# Substitutions in a minibinder against a Desulfovibrionales monooxygenase

The target is antibiotic biosynthesis monooxygenase from Desulfovibrionales.

Target sequence: MIHVVAHVTLRPGTAPVFLREFRDLAVLVRQEPGCVDYFPARDVDMGLHFQPLDPDRVTVLEKWTSRRALESHLRSGHMRGFEDRIKDIVLDMKLTIVEEV

Starting binder sequence: MVMEYVELLQAGASPKEIVELAVEKIGDLEEVGKFLNEVGEEYKRVAKKNGTENEQDEAENISYQVSMHFMNVEVRALAAQ

The two are predicted to dock like this:
Amino acid sequence: MIHVVAHVTLRPGTAPVFLREFRDLAVLVRQEPGCVDYFPARDVDMGLHFQPLDPDRVTVLEKWTSRRALESHLRSGHMRGFEDRIKDIVLDMKLTIVEEV
Amino acid sequence: MVMEYVELLQAGASPKEIVELAVEKIGDLEEVGKFLNEVGEEYKRVAKKNGTENEQDEAENISYQVSMHFMNVEVRALAAQ
Repeated sequence: MIHVVAHVTLRPGTAPVFLREFRDLAVLVRQEPGCVDYFPARDVDMGLHFQPLDPDRVTVLEKWTSRRALESHLRSGHMRGFEDRIKDIVLDMKLTIVEEV
Repeated sequence: MVMEYVELLQAGASPKEIVELAVEKIGDLEEVGKFLNEVGEEYKRVAKKNGTENEQDEAENISYQVSMHFMNVEVRALAAQ
């Protein structure tokens, strides 16, 4: 089981554009072999002093049955199309790919 | 050679062109990846030192696009398995 956390930093005010494009993508991604979870998330303010909050960040949470499934996803035409459509609004992306120990 | 690529980006070379040139010149994808990361970091550093907020955001965006184009090259190399 492979878990992916993608922290996407966007140009100010562009999160709605990103989420609209992501919704259309997710319909296709969730049908991919080995996709268990694939959804966007936003920060939830819990009032904790050490909690960094960013209204222009979207966190993508993913779960894949295998490394091979994730690799096939990254090569997909719909991922390339999505990346091209959102490229001008992304300022940074940090990708964490992990498995349970 | 890092500053040479930073100057190309400053002159308007596309992220795709930068990645293609680095792959052609260096060859080994692990080394290309390390090199392009250094180019992106230096490009952003110069913009942070000398640029407006908009120029800094643009440098972040361009550096992201270089990374994504190179990742696509890496993923395609895996497909040739």

All structures here are predicted, and every effect on binding is computed from them rather than measured.

## Step 1: Q65D

The starting design, our first reference, has no reliably predicted position on the target, so its contacts are unknown. This substitution replaces Gln65, in the binder's fourth helix, with a shorter, negatively charged aspartate. Computed binding goes down. The variant cannot be placed reliably either, and glutamine stays.

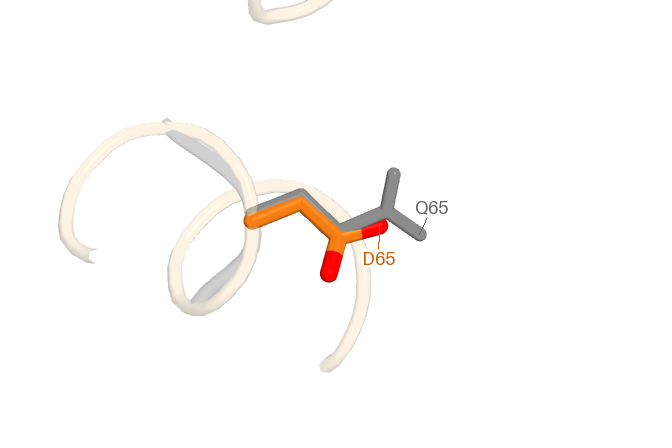
Q65D, with the old binder laid onto the new pose, the old side chain gray and the new one orange; target residues, blue in close-ups, are too distant to be drawn. Each close-up shows one of several predicted models, with close polar atoms joined by dashes; the text follows the consensus of the predictions, so the two can differ.

## Step 2: Q65F

The binder's Gln65, with no known partner, now becomes a large, aromatic phenylalanine. This lowers computed binding. The placement remains uncertain, so no contact can explain the loss.

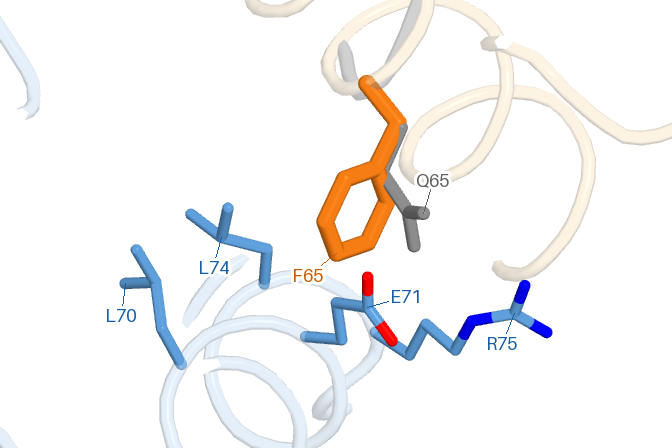
Q65F, with the old binder laid onto the new pose, beside target Leu70, Glu71, Leu74 and Arg75.

## Step 3: Q65L + L78N

Along the binder's fourth helix, polar Gln65 becomes hydrophobic leucine, while Leu78 becomes polar asparagine. Neither has assignable contacts. Computed binding falls for the pair, and without a dependable pose the cause stays open.

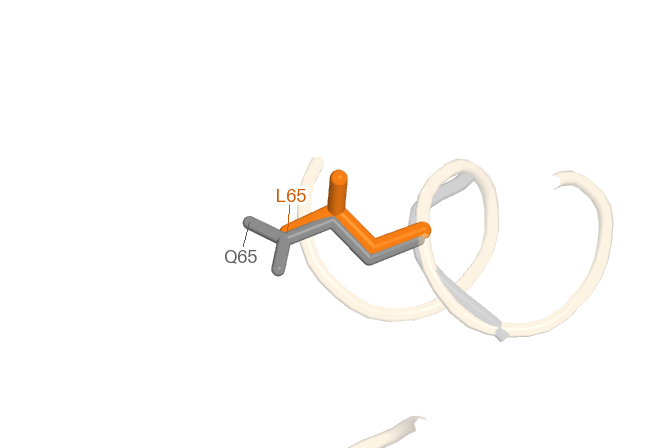
Q65L, with the old binder laid onto the new pose and no target residue near enough to draw.

## Step 4: N61Y + Y64R

On the same helix, Asn61 gains an aromatic ring and Tyr64 trades its ring for a positive charge. Their partners in the reference are unknown. Computed binding goes down, with no trustworthy complex to show which substitution is responsible.

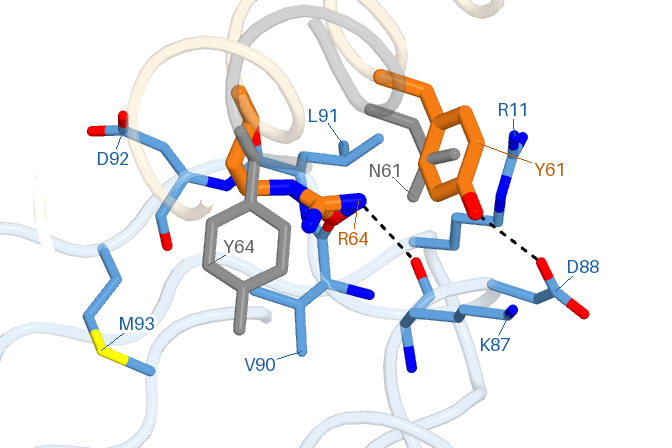
N61Y + Y64R with target Arg11, Lys87, Asp88, Val90, Leu91, Asp92 and Met93.

## Step 5: M71N + V75Y

The binder's hydrophobic Met71 and Val75, also without known partners, become a small amide and a bulky aromatic, respectively. The result is lower computed binding. The binder still has no settled position, and the pair is dropped.

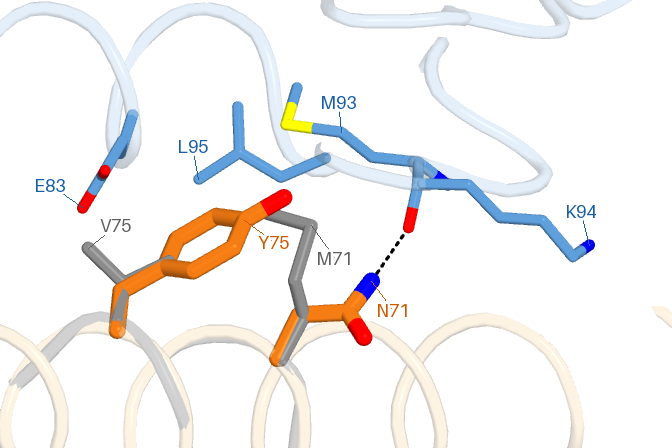
M71N + V75Y, with the old binder laid onto the new pose, beside target Glu83, Met93, Lys94 and Leu95.

## Step 6: A79F

Ala79, near the binder's C-terminus and with no established contact, grows into phenylalanine. Computed binding declines. The pose is too uncertain to tell whether the added bulk is at fault.

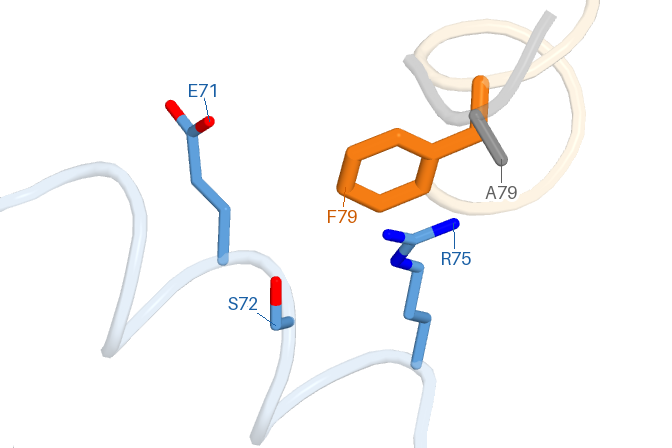
A79F with target Glu71, Ser72 and Arg75.

## Step 7: E58R

Arginine reverses the charge of the binder's Glu58, early in the fourth helix, where contacts are likewise undefined. Computed binding goes down. A negative charge may be preferred here, though there is no reliable pose to support that inference.

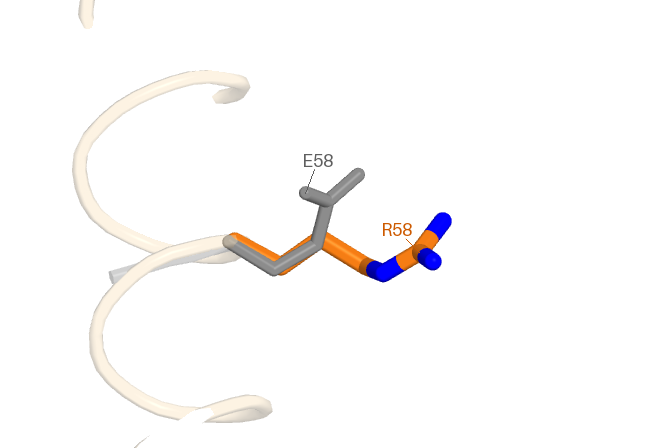
E58R, with the old binder laid onto the new pose and no target residue within drawing distance.

## Step 8: D57E

The binder's neighboring Asp57, whose partners are unknown, keeps its charge and lengthens by one methylene group. Computed binding drops, for reasons the uncertain placement cannot reveal. The starting design remains the reference.

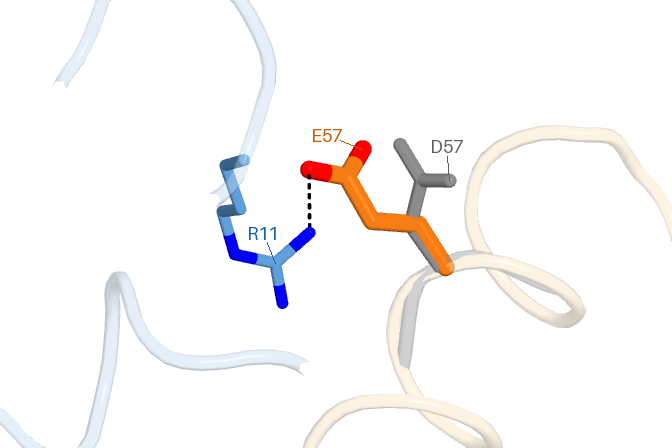
D57E, with the old binder laid onto the new pose, beside target Arg11.

## Step 9: N54E

Asn54, at the beginning of the binder's fourth helix and without assigned contacts, becomes glutamate. Computed binding goes up, and this variant becomes the reference.

Glu54 makes no consistent contact with the target, so direct interactions do not explain the gain. Glutamate generally suits the first turn of a helix, where its charge complements the helix dipole, and that may contribute.

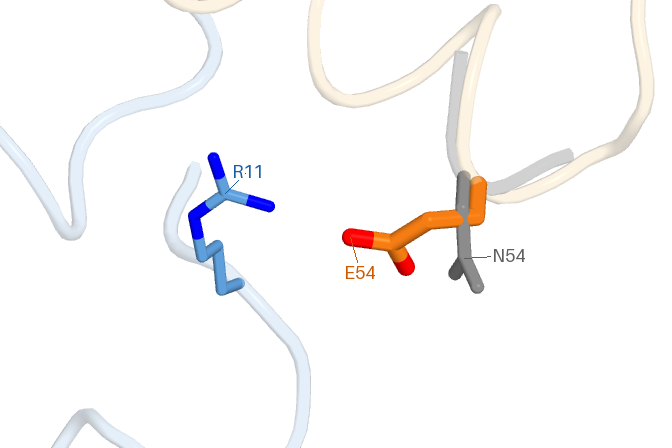
N54E with target Arg11.

## Step 10: R76D

The binder's Arg76, toward the other end of the helix, sits close to target Arg80, which is also positive. Aspartate takes its place. Computed binding rises sharply, and the new reference carries N54E + R76D.

Asp76 forms a salt bridge with target Arg80, so the likely reason is that repulsion has become attraction. Contacts also shift farther away. Binder Asn61 now rests against target Arg11, binder Gln65 hydrogen-bonds to target Asp88, and binder Met68 leaves target Met93 and gains contact with target Lys87. One charge reversal appears to influence how the whole helix sits.

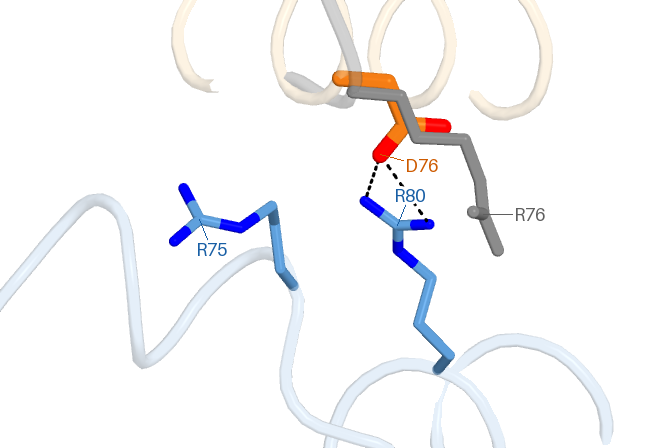
R76D with target Arg75 and Arg80.

## Step 11: V75D

The binder's Val75 lies against target Leu74 and Arg75. With aspartate in its place, computed binding goes down steeply, and the binder can no longer be positioned reliably.

A nearby arginine does not guarantee that an acid will fit. Valine probably covers a nonpolar patch formed by the leucine and the arginine's carbon chain, where a carboxylate would be costly to bury.

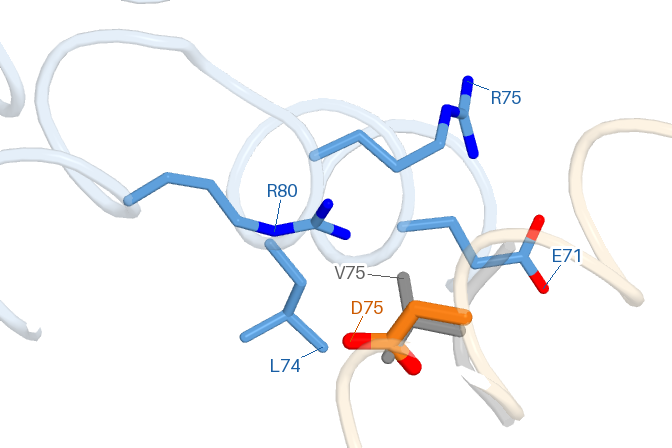
V75D, with the variant laid onto the earlier design's pose, beside target Glu71, Leu74, Arg75 and Arg80.

## Step 12: V75F

The same binder valine, touching target Leu74 and Arg75, becomes the larger but still hydrophobic phenylalanine. Computed binding decreases, though less than with aspartate.

The ring keeps contact with target Leu74 but loses target Arg75, while binder Met71 picks up target Met93. The site seems to favor a compact nonpolar side chain, and valine stays.

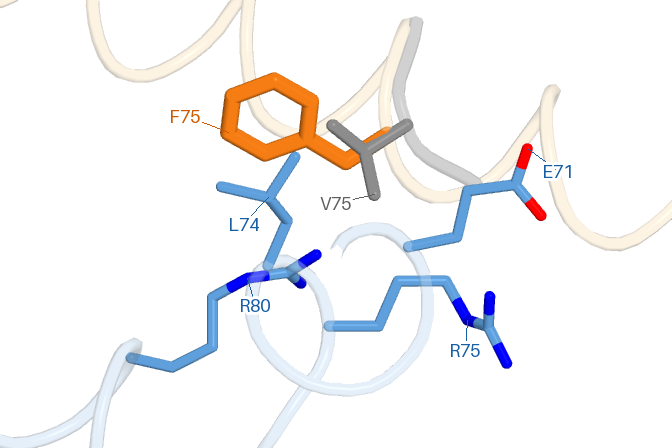
V75F with target Glu71, Leu74, Arg75 and Arg80.

## Step 13: E58L + N72D

Binder Glu58 forms a salt bridge with target Arg11. Binder Asn72 lies against target Arg80 and hydrogen-bonds to both it and target Glu83. Changing them to leucine and aspartate sends computed binding down.

Leu58 has no lasting target contact, and binder Asn61 loses touch with target Arg11. Asp72 stays against target Arg80 and makes a salt bridge, but also puts negative charge beside target Glu83. Either the lost bridge or the new repulsion could be responsible. Neither substitution is kept.

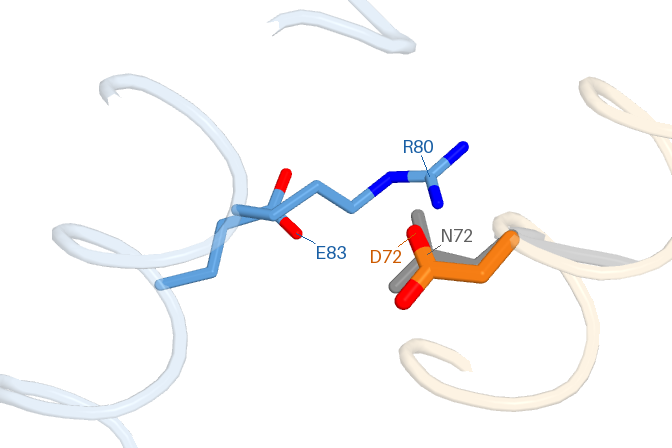
N72D with target Arg80 and Glu83.

## Step 14: N61F

Binder Asn61 touches target Arg11 and Asp88 and hydrogen-bonds to the target backbone at Lys87, Asp88 and Val90. Phenylalanine replaces it. The fall in computed binding is large.

No dependable pose remains. A phenyl ring cannot reproduce the amide's hydrogen bonds, and it may also be too bulky to sit so close to the target backbone.

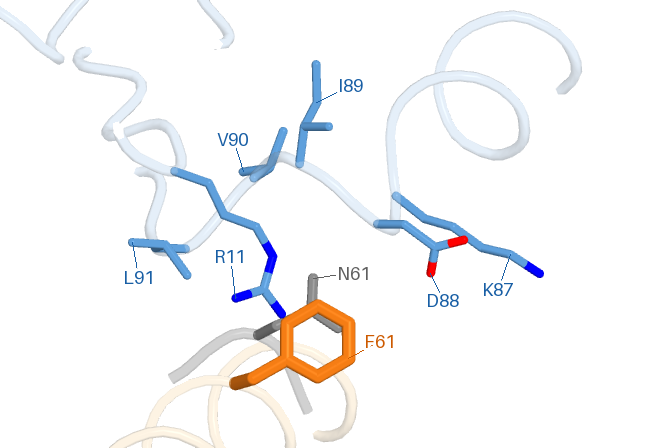
N61F with target Arg11, Lys87, Asp88, Ile89, Val90 and Leu91.

## Step 15: D57F + D76E

Binder Asp57, which rests on target Leu91, becomes phenylalanine. Binder Asp76, paired with target Arg80, lengthens to glutamate. Computed binding is essentially unchanged, so the reference stands.

Phe57 touches target Pro12 and Leu91, Glu76 bridges to target Arg75 and Arg80, and binder Glu54 pairs with target Arg11. However, binder Asn61, Gln65 and Met68 lose their respective contacts with target Arg11, Asp88 and Lys87. Gains at the ends of the helix may be offset by losses in the middle.

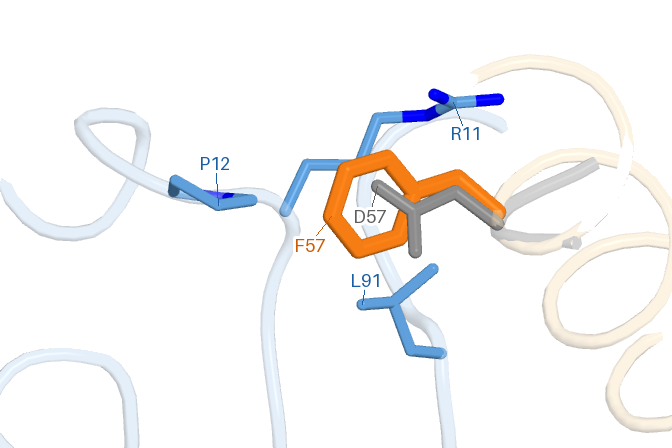
D57F with target Arg11, Pro12 and Leu91.

## Step 16: D76A

Binder Asp76, the salt-bridge partner of target Arg80, is trimmed to alanine. Computed binding goes down.

Ala76 finds no stable partner, and binder Gln65 and Met68 lose their respective contacts with target Asp88 and Lys87. This suggests that removing arginine's repulsion is only part of the benefit in step 10, and that the negative charge itself helps. Aspartate is retained.

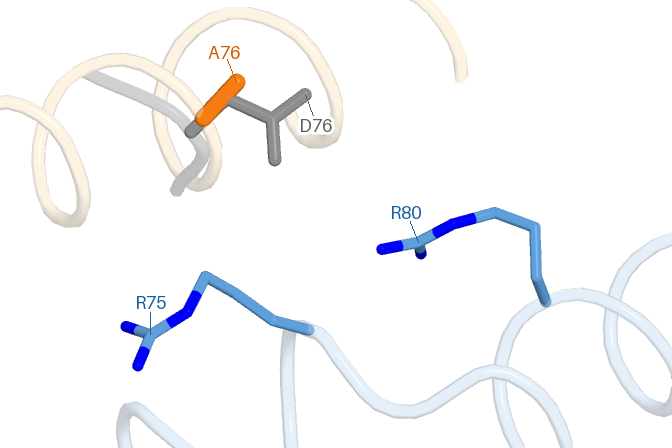
D76A with target Arg75 and Arg80.

## Step 17: Q65Y

In the reference, binder Gln65 lies along target Lys87 and hydrogen-bonds to target Asp88. Substituting tyrosine brings computed binding down sharply.

Tyr65 still touches target Lys87, but the hydrogen bond disappears, as does binder Met68's contact with that lysine. Those contacts also vanish in steps 15 and 16 with milder results, so they do not fully explain the drop. The rigid ring may fit poorly where flexible glutamine can adapt.

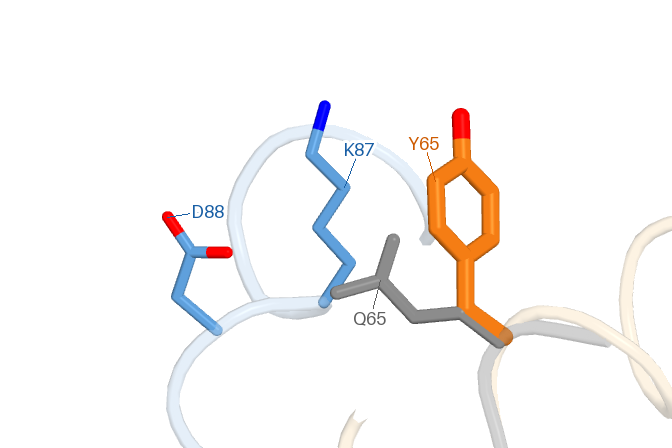
Q65Y with target Lys87 and Asp88.

## Step 18: N61A

Alanine replaces binder Asn61, which contacts target Arg11 and bonds to the backbone of target Lys87, Asp88 and Val90. Computed binding falls far below the reference.

Ala61 only grazes target Arg11, Val90 and Leu91, and a new hydrogen bond from binder Gln65 to the backbone of target Lys87 does not compensate. Since small and large replacements both fare badly, the amide's hydrogen bonding is probably what matters.

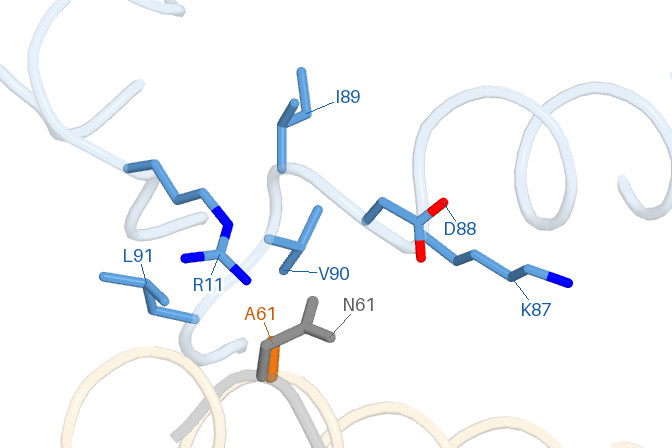
N61A with target Arg11, Lys87, Asp88, Ile89, Val90 and Leu91.

## Step 19: D57L + E60K

The binder's acidic Asp57 and Glu60 both lie against target Leu91. They become leucine and lysine. Computed binding goes up, and both substitutions join the reference.

Each new side chain still touches target Leu91. Binder Glu54 gains a salt bridge with target Arg11 as binder Asn61 loses contact with that arginine, and binder Met71 meets target Met93. Leucine and the long carbon chain of lysine plausibly suit a hydrophobic neighbor better than acids do, but neither substitution is tested alone.

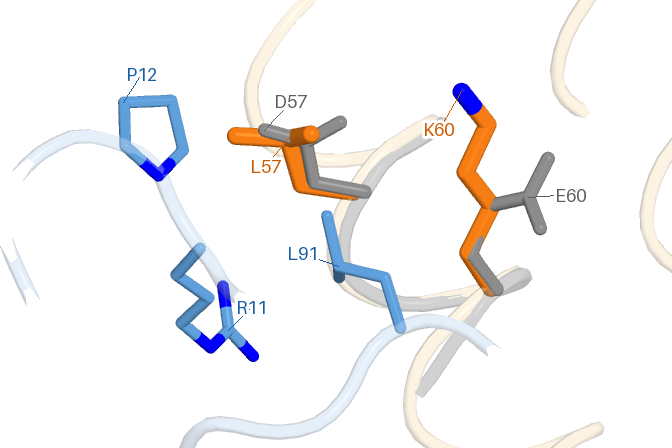
D57L + E60K with target Arg11, Pro12 and Leu91.

## The final design

The best design overall carries N54E + D57L + E60K + R76D. Its computed binding is far above that of the start, and its interface is confidently predicted.

Final binder sequence: MVMEYVELLQAGASPKEIVELAVEKIGDLEEVGKFLNEVGEEYKRVAKKNGTEEEQLEAKNISYQVSMHFMNVEVDALAAQ

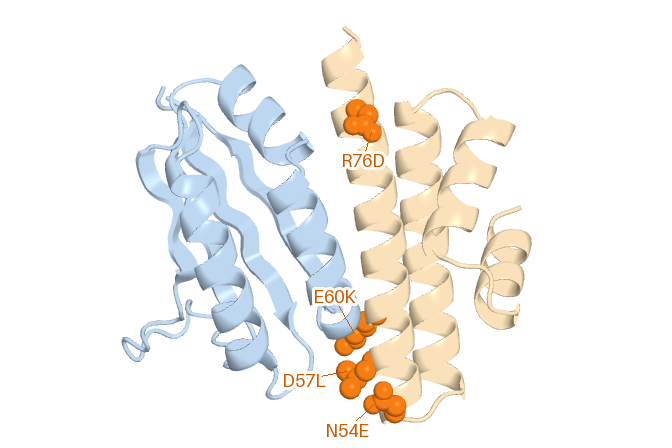
The whole final complex, with the target pale blue, the binder pale orange and the side chains that differ from the start as orange spheres.

## What this target wants from a binder

The predictions favor a single helix with acidic ends, neutral amides in the middle and nonpolar contacts alongside. Binder Glu54 and Glu58 pair with target Arg11, while an acid at binder position 76 pairs with target Arg80.

Between them, binder Asn61 bonds to the target backbone at Lys87, Asp88 and Val90, and binder Gln65 bonds to target Asp88. Binder Asn72 suits the oppositely charged target Arg80 and Glu83, although it is never varied alone.

For packing, the predictions favor compact binder Val75 against target Leu74 and Arg75, and binder Leu57 with Lys60 around target Leu91. In the final model, binder Tyr64 and Met71 also cover target Met93, binder Met68 lies against target Glu83 and Lys87, and binder Ala79 meets target Arg75. Their individual contributions are less certain.

On the binder, the predictions argue against a positive or missing charge at 76, an acid or large ring at 75, an aromatic at 65, and loss of the amide at 61.